# Side-chain replacements in a minibinder against flavin reductase

The target was flavin reductase from Actinomycetes.

Target sequence: MTTQVNISEKTATELFCEAFGAQAAGVAIITAEGSDGLPGGLTISSLSSVSAEPPIVSFSFKDRTGSAARIIDADSFLIHLIGADNIEIAKLFSISKADKFGDTSTWDRLPTGEPLLHGVSRVLRVRPLGTLNAGPAVVFTAEVTDFIRHDANAAPTVYHARRFHGLGDHSAL

Starting binder sequence: RKIVILYYRDEERYYVYYLKGDYPIISVITEDDLDDFLEALRNNGYGDEEISDPEYFDDPDDLEEALDELFQ

The two are predicted to dock like this:
Amino acid sequence: MTTQVNISEKTATELFCEAFGAQAAGVAIITAEGSDGLPGGLTISSLSSVSAEPPIVSFSFKDRTGSAARIIDADSFLIHLIGADNIEIAKLFSISKADKFGDTSTWDRLPTGEPLLHGVSRVLRVRPLGTLNAGPAVVFTAEVTDFIRHDANAAPTVYHARRFHGLGDHSAL
Amino acid sequence: RKIVILYYRDEERYYVYYLKGDYPIISVITEDDLDDFLEALRNNGYGDEEISDPEYFDDPDDLEEALDELFQ
């Protein structure tokens, strides 16, 4: 008598990715000046508000090299809240080896040194309050110290099923 | 253009407004750090900007209104 286990079962990793692939998420770009004086940046979908008073956010990412290393080592960074006019730069900053900062007409530095990407309607400057190692990821909490605005199309976007989606009247429930 | 300083007594914080190109920026600064922050601005291209006398706020709704006007 033989018992055969069904081998087509999904791994925990596959089930996790399916679950969070179904969740819509906001998109942001983090930028920082590394200790080497070079800019770093990466796109995230893990930004959350934690507290309004004091103003605290949280986020995480799992790469620790290149741009991520510059952010991990920085004393402050910028968080760019992505809207509908910012999709191409959000895609660019999601590619780990892209030439993110080569076109110097698309960004410059705050007086405090952080790379400011142009054309993003809301940007937050933050200082880390703490970090936590979570397997391959690092989780940050950070206090917002500066509020930066630009008069740009700020239509909200979400990331879902590997695509960016714009929000507006057509999608209102 | 002009650097504008607001002070919110309940938080004991300065709100410093300045323009970087077309980008209005509001920096939230402690009492101890204001002088160093203003010096950093002067050293980074804002040395000729007029700096306002601080305007003081006790009511958070009045502060919010003032901040909204600066962001217009």

Every structure and binding effect described here was computed rather than measured.

## Variant 1

Changing binder aspartate 22 to serine and leucine 41 to tryptophan was predicted to diminish binding sharply. Loop residue Asp22 had only grazed the target, while Leu41, in the first helix, had rested against target Pro111. Tryptophan may have been too bulky there, but the variant yielded no reliable complex to examine.

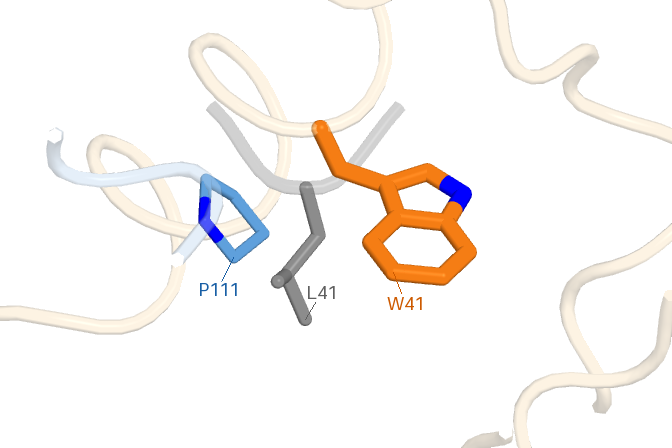
Binder leucine 41 to tryptophan near target Pro111, with the old side chain gray, the new one orange and target residues blue. In every panel, a dashed line is a polar contact in that particular model; some don't hold up in repeat predictions, and the text doesn't count them.

## Variant 2

Together, glutamate 11 to serine, lysine 20 to phenylalanine and isoleucine 26 to valine were predicted to be beneficial, and became the baseline. Loop residue Ser11 removed a negative charge beside target Glu53. On the second strand, Phe20 gave up lysine's salt bridge to target Asp108 and hydrogen bond to the Arg109 backbone, but covered the nonpolar Leu110, Pro111 and Leu116. Val26 preserved the third strand's backbone pairing with target Phe147. Reduced repulsion and better hydrophobic contact may both have contributed.

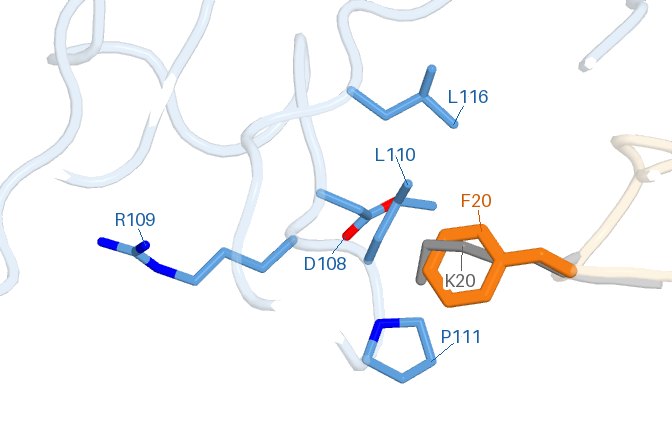
Binder lysine 20 to phenylalanine beside target Asp108, Leu110, Pro111 and Leu116.

## Variant 3

The model made binding much less likely after phenylalanine 20 to isoleucine, tyrosine 23 to asparagine and phenylalanine 71 to isoleucine. No dependable complex emerged. Each replacement removed an interfacial ring: Phe20 from around target Leu110, the third strand's Tyr23 from Leu116, Ile148 and His150, and the second helix's Phe71 from Phe147 and Arg149. Smaller side chains plausibly covered these surfaces poorly.

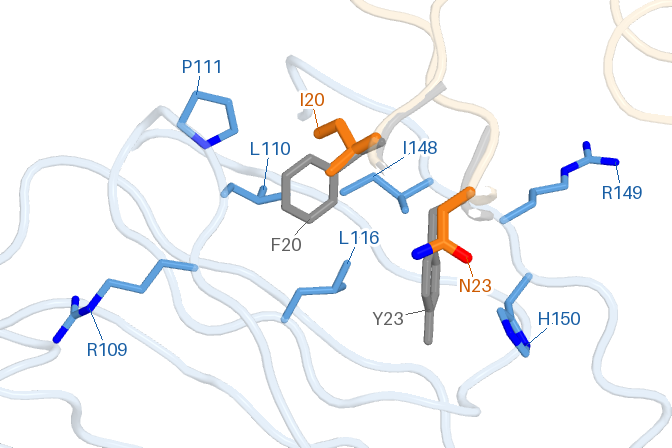
Binder tyrosine 23 to asparagine and phenylalanine 20 to isoleucine, overlaid on the baseline pose near target Leu110, Leu116 and Ile148.

## Variant 4

Proline 24 to glutamine with valine 28 to arginine was predicted to boost binding, and both were carried forward. These third-strand positions kept their backbone hydrogen bonds to target Arg149 and Thr145, respectively. Arg28 lost valine's contact with target Phe147 but lay against Pro55 and formed salt bridges with Glu53 and Glu143. Charge complementarity probably helped, though glutamine also suits a strand better than proline does.

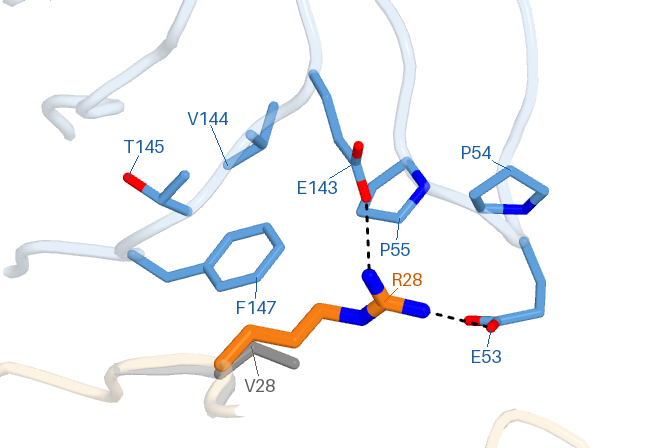
Binder valine 28 to arginine among target Glu53, Pro55, Glu143 and Phe147.

## Variant 5

Tyrosine 8 to phenylalanine, tyrosine 23 to glutamate and glutamine 24 to asparagine were predicted to be strongly deleterious in combination. Position 8, on the first strand, lost contact with target Glu53, while Asn24 maintained its backbone pairing. Glu23 hydrogen-bonded to target His150 but lost tyrosine's bonds to the Leu117 and Gly119 backbone. It also placed a charge against Leu116 and Ile148, a probable penalty.

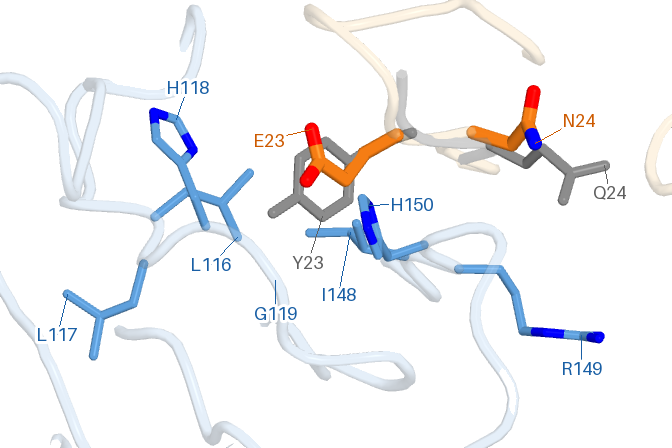
Binder tyrosine 23 to glutamate and glutamine 24 to asparagine near target Leu116, Ile148, Arg149 and His150.

## Variant 6

Binding became more likely, by the model, with glutamate 49 to tyrosine, proline 60 to tyrosine and aspartate 68 to glutamate. This variant became the baseline. Loop position 49 made no lasting target contact before or after. In the second helix, Tyr60 reached target Ala52 and Glu53, which proline had not, and the longer Glu68 turned a glancing contact with target Arg149 into a salt bridge. Binder Ser11 also gained a hydrogen bond to target Glu53. The benefit could not be assigned to one replacement.

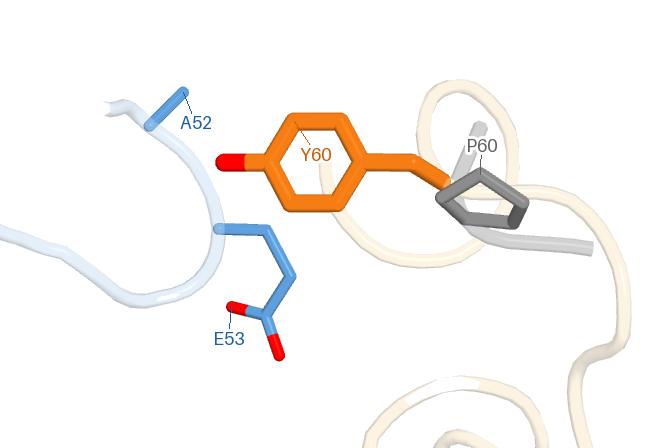
Binder proline 60 to tyrosine beside target Ala52 and Glu53.

## Variant 7

Replacing both tyrosine 23 and arginine 28 with methionine was predicted to diminish binding. Met23 touched the same target residues as the ring had. Met28 made nonpolar contacts with target Pro55, Val144 and Phe147 but forfeited the salt bridges to Glu53 and Glu143. As in variant 4, this acidic site appeared to favor a positive charge.

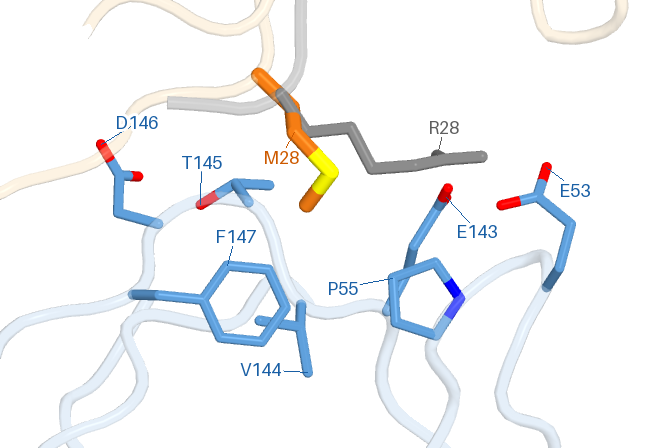
Binder arginine 28 to methionine among target Glu53, Pro55, Glu143 and Phe147.

## Variant 8

A steep fall in predicted binding followed aspartate 10 to lysine, aspartate 22 to arginine and glutamine 24 to leucine. Direct contacts explained little: loop position 10 stayed off the target, position 22 stayed peripheral, and Leu24 retained its backbone bond. Arg22 may have been repelled by target Arg149. Elsewhere, binder Tyr8, Ser11 and Tyr15 lost contact with target Glu53.

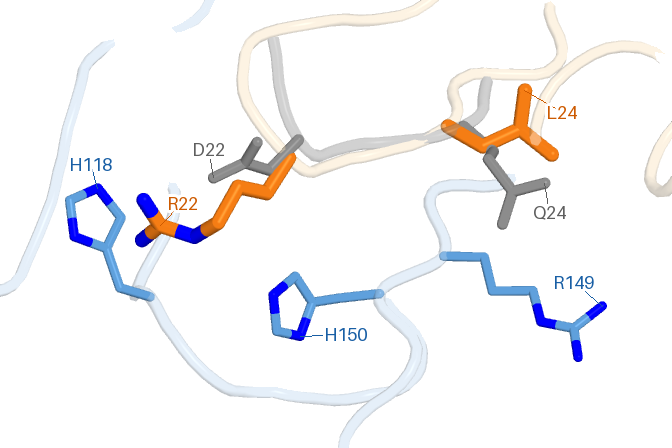
Binder glutamine 24 to leucine and aspartate 22 to arginine near target His118, Arg149 and His150.

## Variant 9

Tyrosine 8 to lysine, serine 11 to arginine and aspartate 22 to alanine were predicted to be highly deleterious. Neither new basic residue engaged target Glu53, which both predecessors had touched, and binder Tyr15 and Tyr60 also lost hold of it. Ala22 remained marginal to the interface. Adding positive charge near an acidic residue was apparently not enough without suitable geometry.

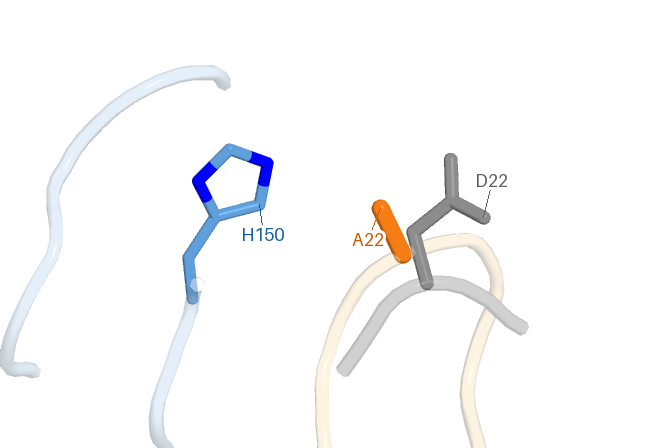
Binder aspartate 22 to alanine near target His150.

## Variant 10

The variant combining phenylalanine 20 to histidine, aspartate 22 to glycine and tyrosine 60 to arginine was less likely to bind, by the model. His20 still met target Leu110 and Pro111, but with a more polar ring, and Gly22 presumably loosened its loop. Arg60 exchanged tyrosine's packing for a salt bridge with target Glu53, while binder Tyr8, Ser11 and Tyr15 disengaged from that residue.

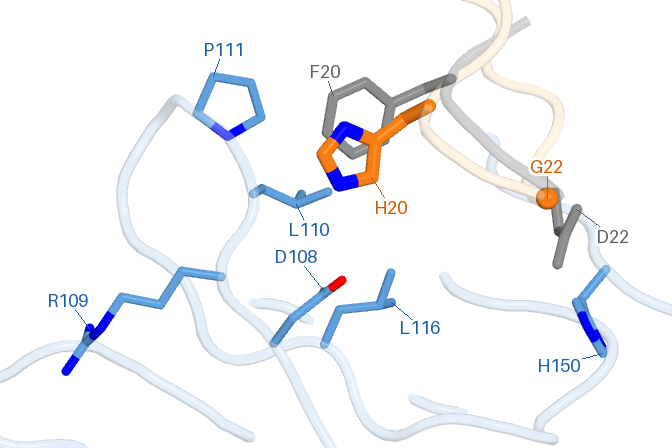
Binder phenylalanine 20 to histidine and aspartate 22 to glycine near target Leu110, Pro111 and His150.

## Variant 11

Valine 26 to isoleucine with tyrosine 60 to arginine was predicted to be neutral, and the baseline stood. Ile26 kept the backbone bond to target Phe147 without valine's packing, and Arg60 only brushed target Ala52 and Glu53. Binder Tyr8, Ser11 and Tyr15 again released target Glu53, so those contacts seemed dispensable. The comparison also pointed to position 20 or 22 as the source of variant 10's decline.

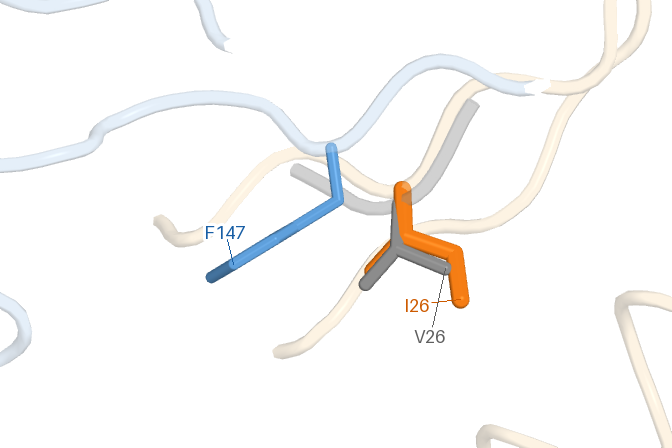
Binder valine 26 to isoleucine beside target Phe147.

## Variant 12

Phenylalanine 20 to histidine, valine 26 to alanine and phenylalanine 71 to tyrosine were together predicted to diminish binding. His20 slipped off target Leu110 and Pro111, and Ala26 retained only its backbone bond to target Phe147. Tyr71 stayed against target Arg149 and added a hydrogen bond to the Phe147 backbone, which apparently did not offset the lost nonpolar contact.

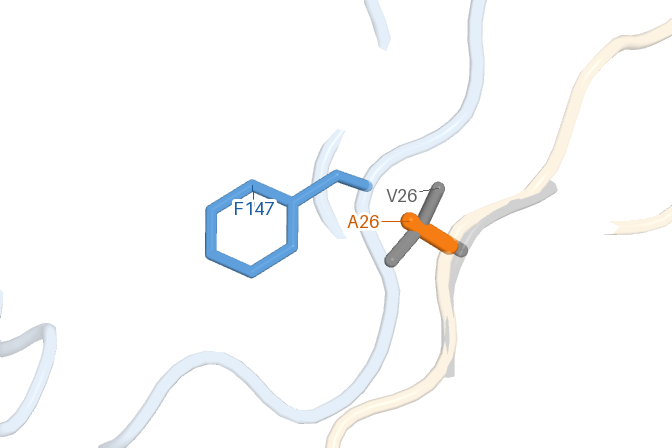
Binder valine 26 to alanine beside target Phe147.

## Variant 13

With tyrosine 23 to histidine, glutamine 24 to asparagine and valine 26 to arginine, binding was predicted to be far less likely. The model could not place the binder with confidence. All three replacements lay in the strand that had paired with the target, and polar side chains at 23 and 26 may have been poor partners for target Leu116, Ile148 and Phe147.

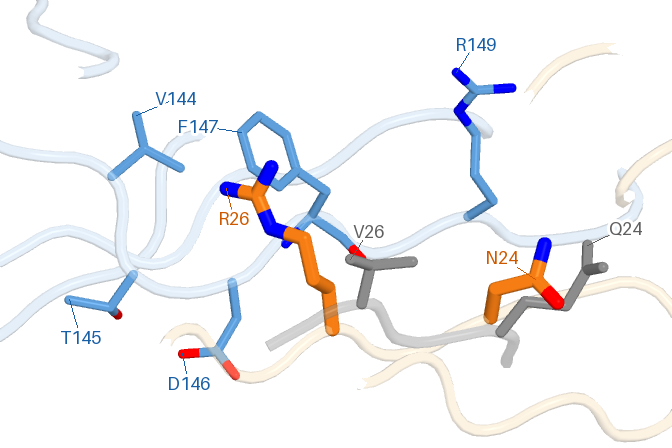
Binder valine 26 to arginine and glutamine 24 to asparagine, overlaid on the baseline pose near target Phe147 and Arg149.

## Variant 14

Aspartate 22 to glutamate, serine 27 to tryptophan and phenylalanine 71 to valine were predicted to diminish binding severely, and gave no trustworthy complex. Glu22 conserved the loop's charge. Tryptophan, however, replaced a small third-strand residue that had hydrogen-bonded to target Asp146, and valine removed the ring lying against target Arg149. Crowding and lost packing were both possible causes.

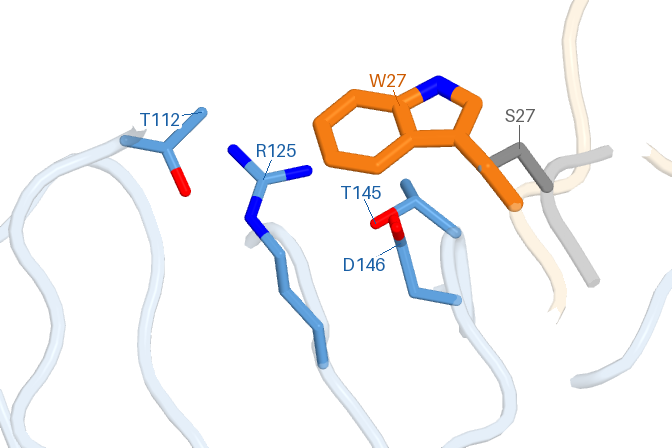
Binder serine 27 to tryptophan near target Thr112, Arg125, Thr145 and Asp146.

## Variant 15

The combination of valine 26 to methionine, tyrosine 60 to valine and glutamate 68 to methionine was predicted to be very deleterious. Met26 preserved both contacts with target Phe147, but Val60 no longer reached target Ala52 or Glu53, and Met68 lost the salt bridge to target Arg149. Since losing Tyr60 had been tolerated in variant 11, that bridge was a plausible cause, although it was never tested alone.

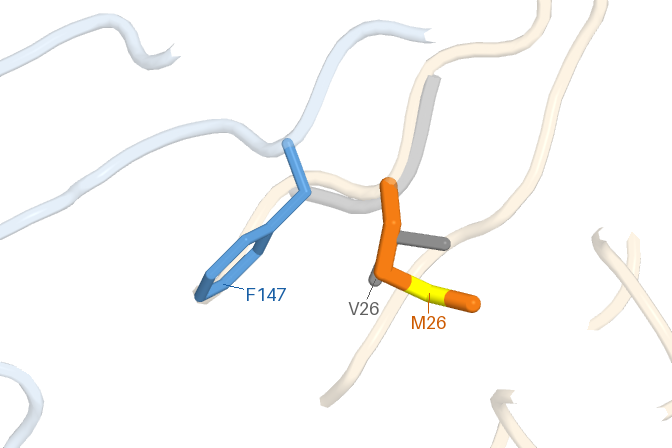
Binder valine 26 to methionine beside target Phe147.

## What the predictions favored

The best design was variant 6, which included the replacements from variants 2 and 4. It was predicted to bind far better than the starting design, with a confidently modelled interface.

Final binder sequence: RKIVILYYRDSERYYVYYLFGDYQIVSRITEDDLDDFLEALRNNGYGDYEISDPEYFDDYDDLEEALEELFQ

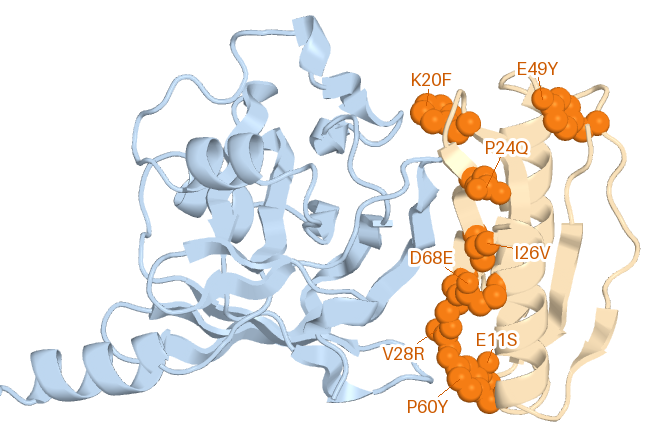
The final complex, with the target pale blue, the binder pale orange and side chains differing from the start as orange spheres.

The predictions favored a binder strand whose positions 24, 26 and 28 paired with the backbone of target Arg149, Phe147 and Thr145. Along it, they favored tyrosine at 23 over target Leu116, Ile148 and His150, isoleucine at 25 against Ile148, valine or isoleucine at 26, and a small hydrogen-bonding residue at 27 facing Asp146. Phenylalanine at binder position 20 suited the target's nonpolar Leu110 and Pro111.

Complementary charges flanked this core: binder Arg28 met target Glu53 and Glu143, while binder Glu68, accompanied by the Phe71 ring, met target Arg149. Near target Glu53, the favored design carried a small neutral residue at binder position 11 and tyrosine at 60, though arginine was tolerated at 60.

With the caveat that replacements always came in groups, the predictions argued against polar substitutes at binder positions 20, 23 and 26, tryptophan at 27 or 41, aliphatic residues at 71, and loss of the charges at 28 and 68. They also favored retaining binder Asp22, since every variant that altered it fared worse, although its sparse contacts did not explain why.